Researcher: The target is an HPt (histidine-containing phosphotransfer) domain-containing protein from Alkalimonas: MTESFESSIHGMPVLDLQVLQSFYGELTEEEITMILQRFYQEAGAYHQRLSQALAMQNVLDIIQMAHKLKSMAAITGAQQYSTLCIQIERRMREDAFDELDHLASYLSLMWQQLEQCIQARTSQKGQA

The starting nanobody, numbered sequentially rather than by antibody convention, is: EVQLVESGGGLVQPGGSLRLSCAASGSIENVIFTAWYRQAPGKGRELVAGIFAGMGEDYADSVKGRFTISRDNAKNTLYLQMNSLRPEDTAVYYCAFRERSGDGIVALRYWGQGTLVTVSS

Backbone model:
């Protein structure tokens, strides 16, 4: 069972902007917003491809998409999502396919939470 | 010490095009982002387009589909291709970039002096 794994991820930040600022240095609010919008657009495309690859059990595509997503998510500070992508990639490389449906459901949940967090932060810009 | 020199601004008719250049001089080790900003008369400076290491480029909504940011790493030059220009694009345009040294220290942002773009019939 993956309960300890899920508990570990649940305790991590959904989005930690201090990580983002550690990578890029000091940023203005506009710069943070543009980076998060770029991440959402680019990572969103990879997220859809990873979800499809999981459903089709296409191991090579799963590995490639999870690898790309873990890197982008790590830079952005999306620690839950990045950690899940690391675990997905690891399981595929170790031929541990016995929980793919569970991983796919959890990936969708983690993405939804990340999406809501990003949209809440970037929507404040539109109140002017 | 790095110096940024913008060029390519000028007066253009609505619907016209301009290509802005920003040439960096001096030693640049690892550019972590670079961007174009603009400031219209009486308004604050706004981010127009940026290239972010590890993430790619993006644009302000007001210029998406009309402006293209690009970079020539060999020449240390940043470009902004501006098409379908509108009077609302009238502003002084500034380039900026930030580098990170090999030991991970992130330098302060370097700014150019700006180049004026006027879109008027």
């Amino acid at each position: 069972m993956t309960e300890s794994f899920e508990s570990s991820i649940h305790g991590m930040p959904v989005l930690d902007l201090q990580v983002l600022q550690s990578f890029y240095g000091e940023l203005t609010e506009e710069e943070i917003t543009m980076i998060l919008q770029r991440f959402y657009q680019e990572a969103g495309a990879y997220h859809q491809r990873l979800s499809q690859a999981l459903a089709m059990q296409n191991v090579l595509d799963i590995i490639q998409m999870a690898h790309k997503l873990k890197s982008m998510a790590a830079i952005t500070g999306a620690q839950q999502y990045s950690t899940l992508c690391i675990q997905i990639e690891r399981r595929m490389r170790e031929d541990a396919f016995d929980e793919l449906d569970h991983l796919a459901s959890y990936l969708s949940l983690m993405w939804q939470q990340l999406e809501q967090c990003i949209q809440a932060r970037t929507s404040q810009k539109g109140q002017a | 010490e790095v110096q940024l020199v913008e060029s390519g601004g000028g007066l253009v008719q609505p619907g016209g095009s301009l290509r802005l250049s920003c040439a960096a001089s001096g030693s640049i080790e690892n550019v972590i982002f670079t961007a174009w900003y603009r400031q219209a008369p009486g308004k604050g400076r706004e981010l127009v387009a940026g290239i972010f290491a590890g993430m790619g480029e993006d644009y302000a909504d007001s210029v998406k589909g009309r402006f293209t940011i690009s970079r020539d790493n060999a020449k240390n030059t940043l470009y902004l291709q501006m098409n379908s220009l509108r009077p609302e694009d009238t502003a002084v345009y500034y380039c900026a970039f930030r580098e990170r040294s090999g030991d991970g220290i992130v330098a302060l942002r370097y700014w150019g002096q700006g180049t004026l773009v006027t879109v008027s019939s």

Where do they meet?

Modeller: Every structure and outcome here is computed, not measured. The site is mostly helical. Binder Phe52 in CDR2 rests against target Tyr24, Met34 and Ile35. CDR3 arginines hydrogen-bond to the target backbone around Tyr24, and framework Tyr37 and Leu47 meet target Glu31. Swaps carry forward only when they improve the working design.

Researcher: What about Glu57→Tyr + Val106→Leu? Glu57 grazes target Arg38; Val106 in CDR3 has no steady partner.

Modeller: A large predicted loss, with no reliable placement. The sparse original contacts don't explain it.

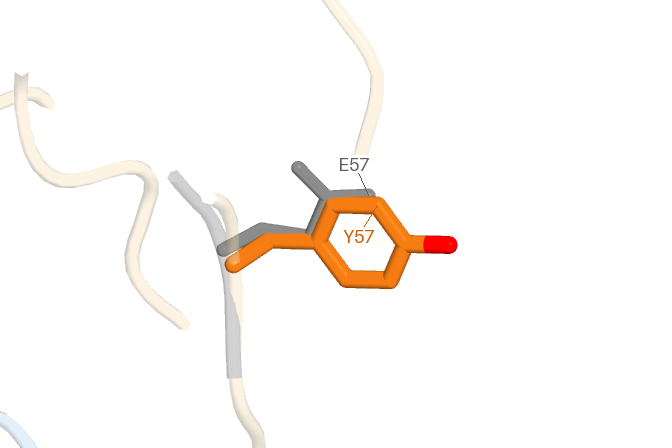
Glu57→Tyr, with the old side chain gray and the new orange; target residues, blue elsewhere, are too distant to appear. In every panel, a dashed line is a polar contact in that particular model; the text goes by what most predictions agree on, which may be fewer bonds.

Researcher: Gly56→Arg + Tyr59→Trp? These CDR2 residues brush target Arg38 and Met34, respectively.

Modeller: The modelled interaction gets much weaker, and the pose is uncertain. The new arginine may repel target Arg38.

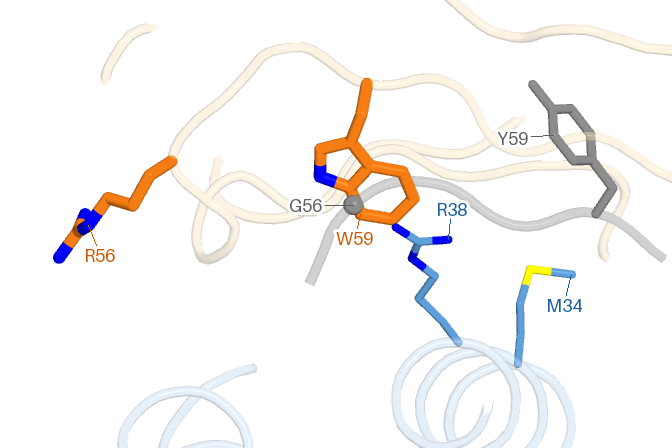
Gly56→Arg + Tyr59→Trp, overlaid on the earlier pose beside target Met34 and Arg38.

Researcher: Met55→Tyr + Val106→Leu? Met55 in CDR2 touches target Phe39 and Ile75, and its backbone hydrogen-bonds to Arg38.

Modeller: A large predicted loss, without a dependable pose. A rigid ring may not fit where flexible methionine does.

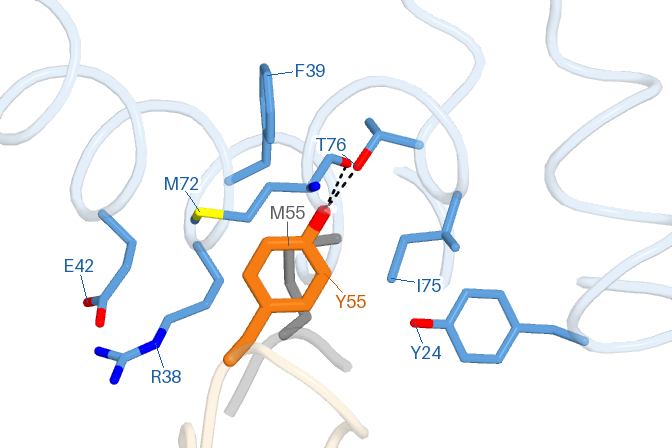
Met55→Tyr near target Arg38, Phe39 and Ile75.

Researcher: Phe33→Met + Gly50→Ala? Phe33 in CDR1 contacts target Leu27 and Glu31; Gly50 in CDR2 skims Met34.

Modeller: A large predicted gain makes this the working design. Met33 and binder Ala107 now touch target Tyr24, Phe52 reaches target Arg38, and Arg98 forms a salt bridge with target Glu31. Binder Ala53 loses its hydrogen bond to Tyr24, and Met55 leaves target Ile75. Flexible methionine may let the loops resettle, but neither swap is isolated.

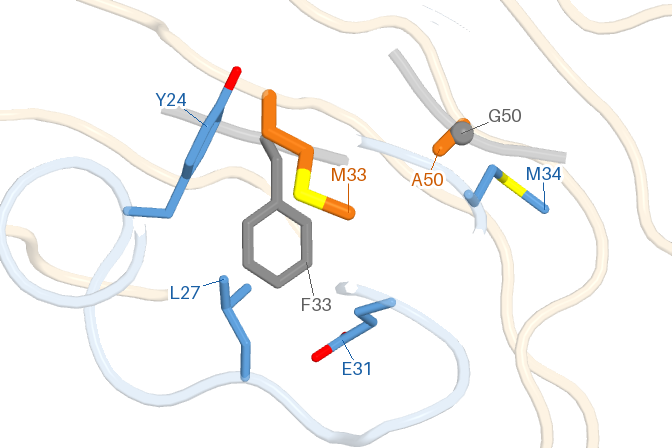
Phe33→Met + Gly50→Ala with target Tyr24, Leu27, Glu31 and Met34.

Researcher: Phe52→Tyr + Gly56→Arg + Asp58→Asn + Tyr59→His? Phe52 and Asp58 both lean on target Met34 and Arg38, which the other two only graze.

Modeller: The modelled interaction weakens sharply, leaving no clear placement. Burying a hydroxyl at position 52 could be costly, as could positive charge near target Arg38.

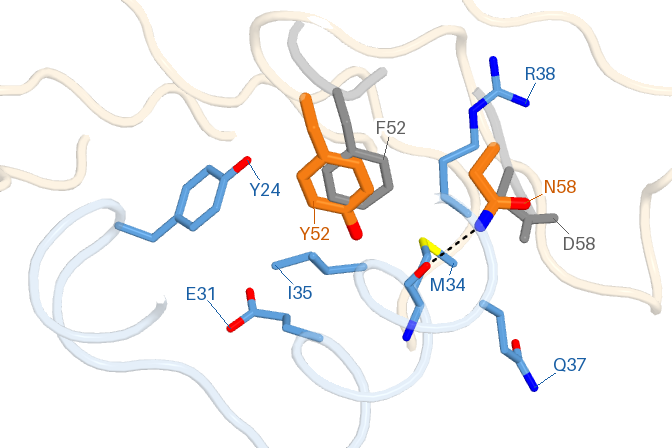
Phe52→Tyr + Asp58→Asn near target Tyr24, Met34, Ile35 and Arg38.

Researcher: Ile32→Arg + Phe52→Tyr + Met55→Asn + Asp58→Ile? Ile32 in CDR1 lies against target Phe23 and Tyr24; the others surround Arg38.

Modeller: The predicted loss is large and the geometry unresolved. Three hydrophobic side chains become more polar, probably a poor match for their largely nonpolar partners.

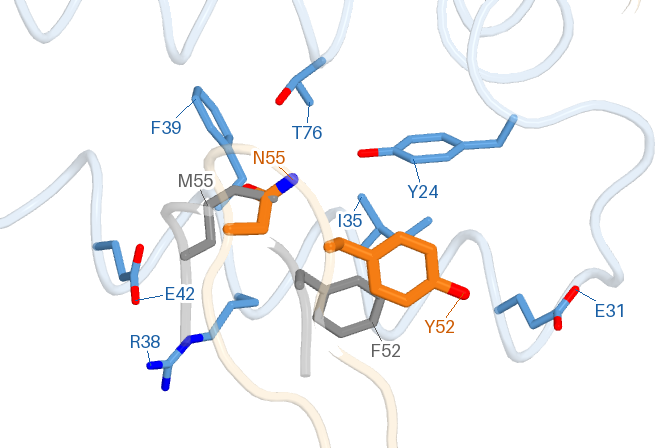
Phe52→Tyr + Met55→Asn near target Tyr24, Ile35, Arg38 and Phe39.

Researcher: Phe52→Met + Gly54→Arg + Asp58→Trp + Arg100→Leu? Positions 52 and 58 share target Met34 and Arg38, Gly54 brushes target Glu42, and Arg100 hydrogen-bonds to the backbone of target Ser22 and Phe23.

Modeller: The modelled interaction is much weaker. Arg54 gains a hydrogen bond to target Ser71, but Leu100 cannot make arginine's bonds. Met52 loses target Tyr24, Trp58 loses Arg38, and framework Leu47 stops packing against Glu30 and Glu31. Together, these losses probably outweigh the new bond.

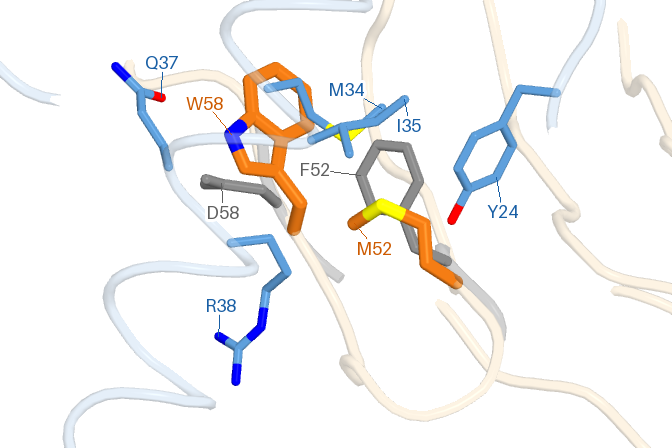
Phe52→Met + Asp58→Trp with target Tyr24, Met34, Ile35 and Arg38.

Researcher: Ile32→Leu + Arg109→Lys? Ile32 touches target Phe23 and Tyr24; Arg109 in CDR3 forms a salt bridge with target Glu31.

Modeller: A predicted loss. Both positions keep their partners, and Met33 adds target Glu31, so the contacts offer no explanation.

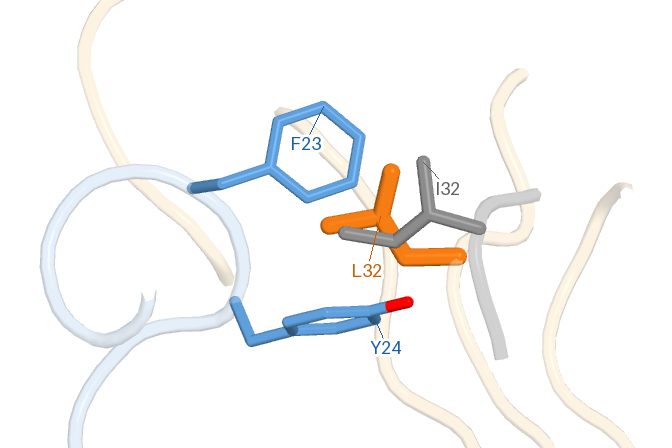
Ile32→Leu beside target Phe23 and Tyr24.

Researcher: Met55→Leu alone? The methionine currently rests against target Arg38 and Phe39.

Modeller: The modelled interaction gets stronger, and Leu55 joins the working design. It keeps the backbone hydrogen bond to target Arg38 and trades Phe39 for Glu42, while binder Met33 reaches Glu31. Leucine stays hydrophobic with fewer rotatable bonds, so holding it in place may cost less.

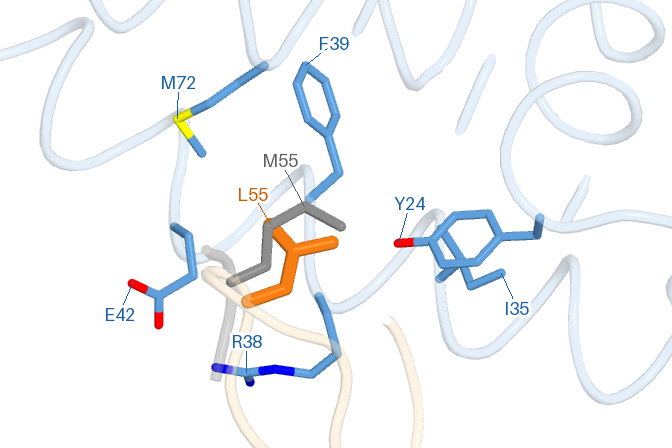
Met55→Leu among target Arg38, Phe39, Glu42 and Met72.

Researcher: Ile32→Val + Ala107→Val? Both touch target Tyr24, Ala107 from CDR3, and Ile32 also meets Phe23.

Modeller: The prediction is essentially unchanged, so neither is kept. Val107 adds target Gly25, Leu55 reaches Met72, and Ala53 regains its hydrogen bond. However, binder Met33 loses Tyr24 and Phe52 loses Arg38, perhaps cancelling the benefit.

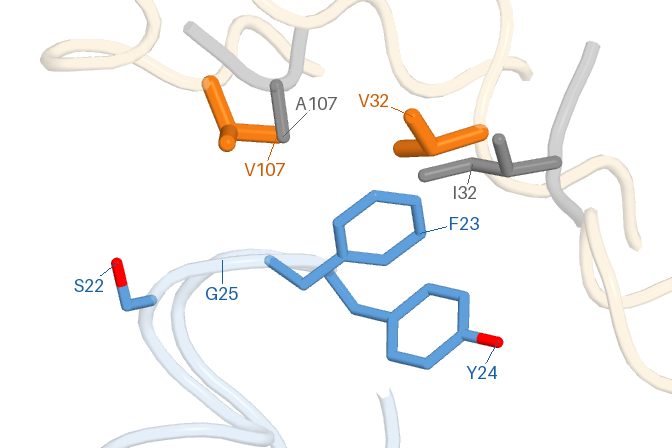
Ile32→Val + Ala107→Val with target Phe23, Tyr24 and Gly25.

Researcher: Ile32→Leu + Leu55→Asp + Gly56→Gln + Glu57→Asp? Ile32 meets target Phe23 and Tyr24, Leu55 contacts Arg38 and Glu42, and the others skim Arg38.

Modeller: A large predicted loss, with no trustworthy pose. Asp55 removes hydrophobic surface and may repel target Glu42.

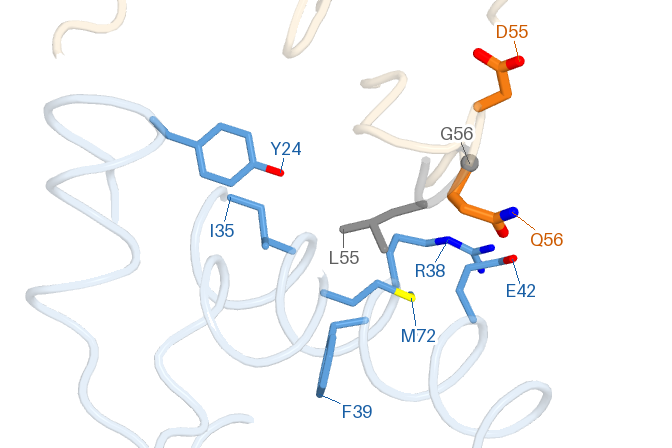
Leu55→Asp + Gly56→Gln, overlaid on the earlier pose near target Arg38, Phe39 and Glu42.

Researcher: Glu29→Ser + Ile32→Val? Glu29 in CDR1 has no lasting contact; Ile32 sits against the same two target rings.

Modeller: The modelled interaction gets weaker. Val32 retains both rings and Leu55 adds target Met72, so the contacts leave this unexplained.

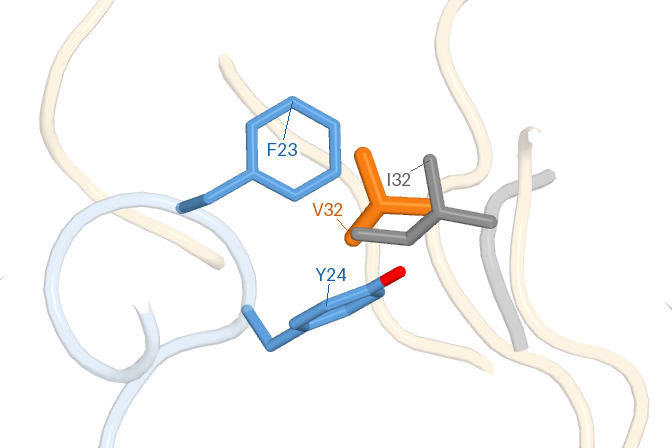
Ile32→Val beside target Phe23 and Tyr24.

Researcher: Glu29→Ser + Ile32→Thr + Gly54→Ile + Arg109→Lys? Glu29 and Gly54 lack steady partners, Ile32 touches those rings, and Arg109 now only grazes target Glu26 and Glu31.

Modeller: A predicted gain, and all four enter the working design. Ile54 reaches from CDR2 to target Met72 and Ile75, Thr32 keeps both rings, and Lys109 forms a salt bridge with target Glu31. Leu55 also meets Met72. Covering that hydrophobic patch plausibly helps, though no single swap can be credited.

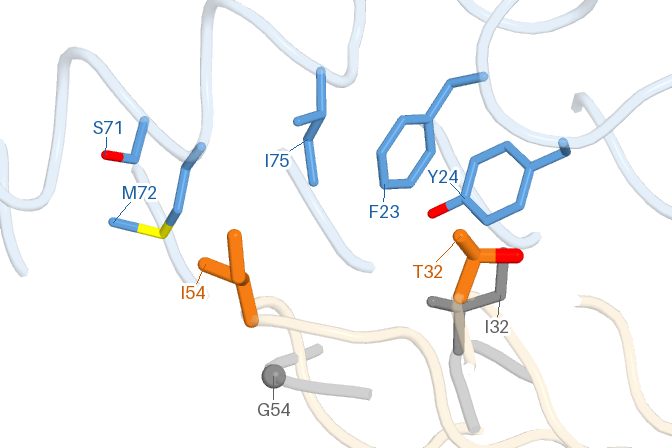
Ile32→Thr + Gly54→Ile with target Phe23, Tyr24, Met72 and Ile75.

Researcher: Phe52→Leu + Leu55→Asn? Phe52 spans target Tyr24, Met34, Ile35 and Arg38; Leu55 lies against Phe39 and Met72.

Modeller: The modelled interaction becomes far weaker, with no settled placement. A smaller residue at 52 and a polar one at 55 probably undermine the hydrophobic packing.

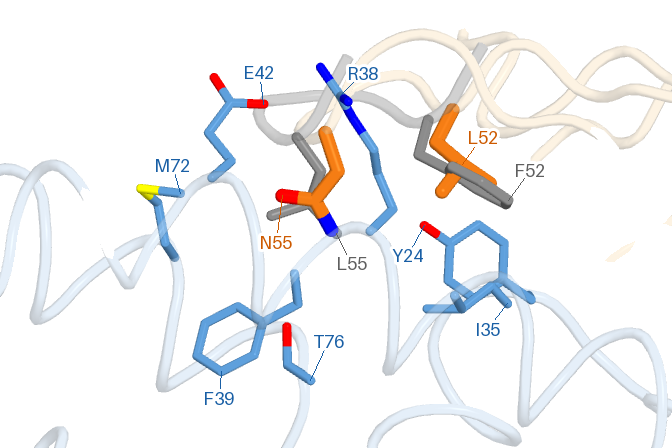
Phe52→Leu + Leu55→Asn near target Tyr24, Ile35, Phe39 and Met72.

Researcher: Thr32→Arg + Phe52→Arg + Leu55→Tyr + Lys109→Ser? The first three touch the target's aromatic residues; Lys109 pairs with target Glu31.

Modeller: This brings a large predicted loss and an uncertain pose. Arg52 would likely bury a charge, and serine cannot form the salt bridge.

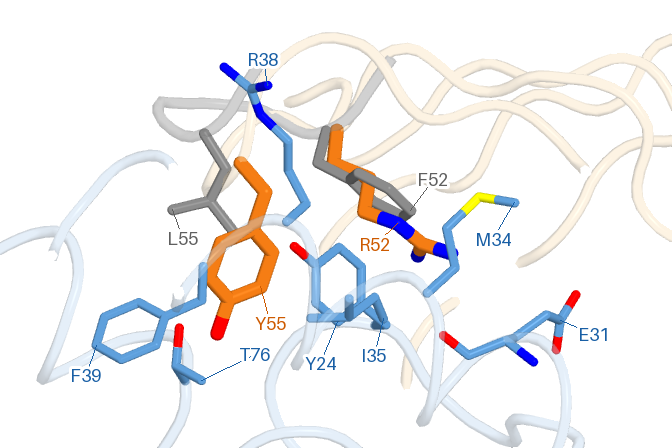
Phe52→Arg + Leu55→Tyr, overlaid on the earlier pose near target Tyr24, Met34, Arg38 and Phe39.

Researcher: Ala53→Phe + Leu55→Phe + Arg98→Thr + Lys109→Asn? Ala53 brushes target Ile75, and Leu55 contacts Phe39 and Met72. Both basic residues pair with target Glu31, and Arg98 also hydrogen-bonds to the target backbone.

Modeller: The modelled interaction weakens greatly, and no reliable arrangement emerges. Both positive partners of Glu31 disappear, and two added rings may crowd CDR2.

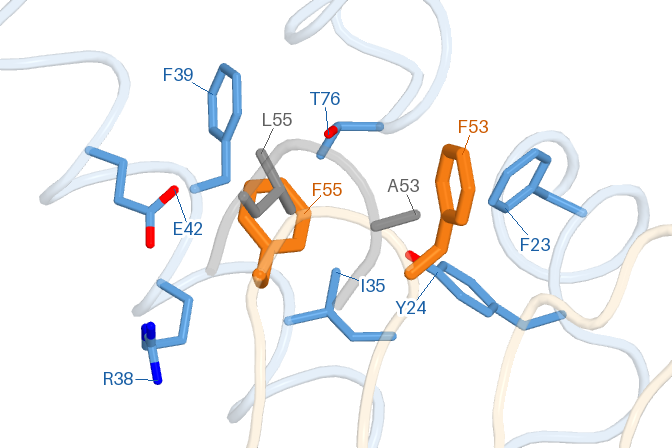
Ala53→Phe + Leu55→Phe near target Tyr24, Arg38 and Phe39.

Researcher: Which design is best overall?

Modeller: The one carrying Glu29→Ser + Ile32→Thr + Phe33→Met + Gly50→Ala + Gly54→Ile + Met55→Leu + Arg109→Lys. It shows a large predicted gain over the start, with a confidently modelled interface: EVQLVESGGGLVQPGGSLRLSCAASGSISNVTMTAWYRQAPGKGRELVAAIFAILGEDYADSVKGRFTISRDNAKNTLYLQMNSLRPEDTAVYYCAFRERSGDGIVALKYWGQGTLVTVSS

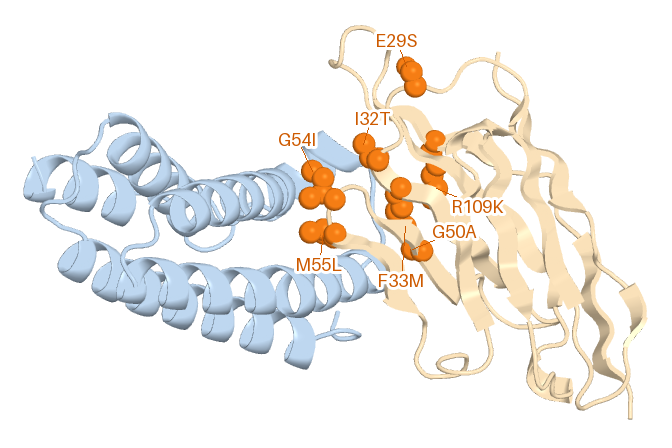
The final complex, target pale blue and binder pale orange, with side chains changed from the start as orange spheres.

Researcher: What does this target want from a binder?

Modeller: The predictions favor a hydrophobic CDR2: Phe52 against target Tyr24, Met34 and Ile35, with aliphatic Ile54 and Leu55 covering target Phe39, Met72 and Ile75. Only Leu55's benefit is isolated. Binder Thr32, Met33 and Ala107 gather around target Tyr24.

Around that core, they favor polar anchors: Arg98 and Arg100 hydrogen-bonding to the target backbone, Arg98 and Lys109 offering positive charge to target Glu31, and framework Tyr37 and Leu47 holding Glu31 and Glu30.

They disfavor designs that replace Phe52, put aromatic or polar residues at 55, enlarge Gly56, or strip CDR3's basic anchors, although each warning comes from combined swaps.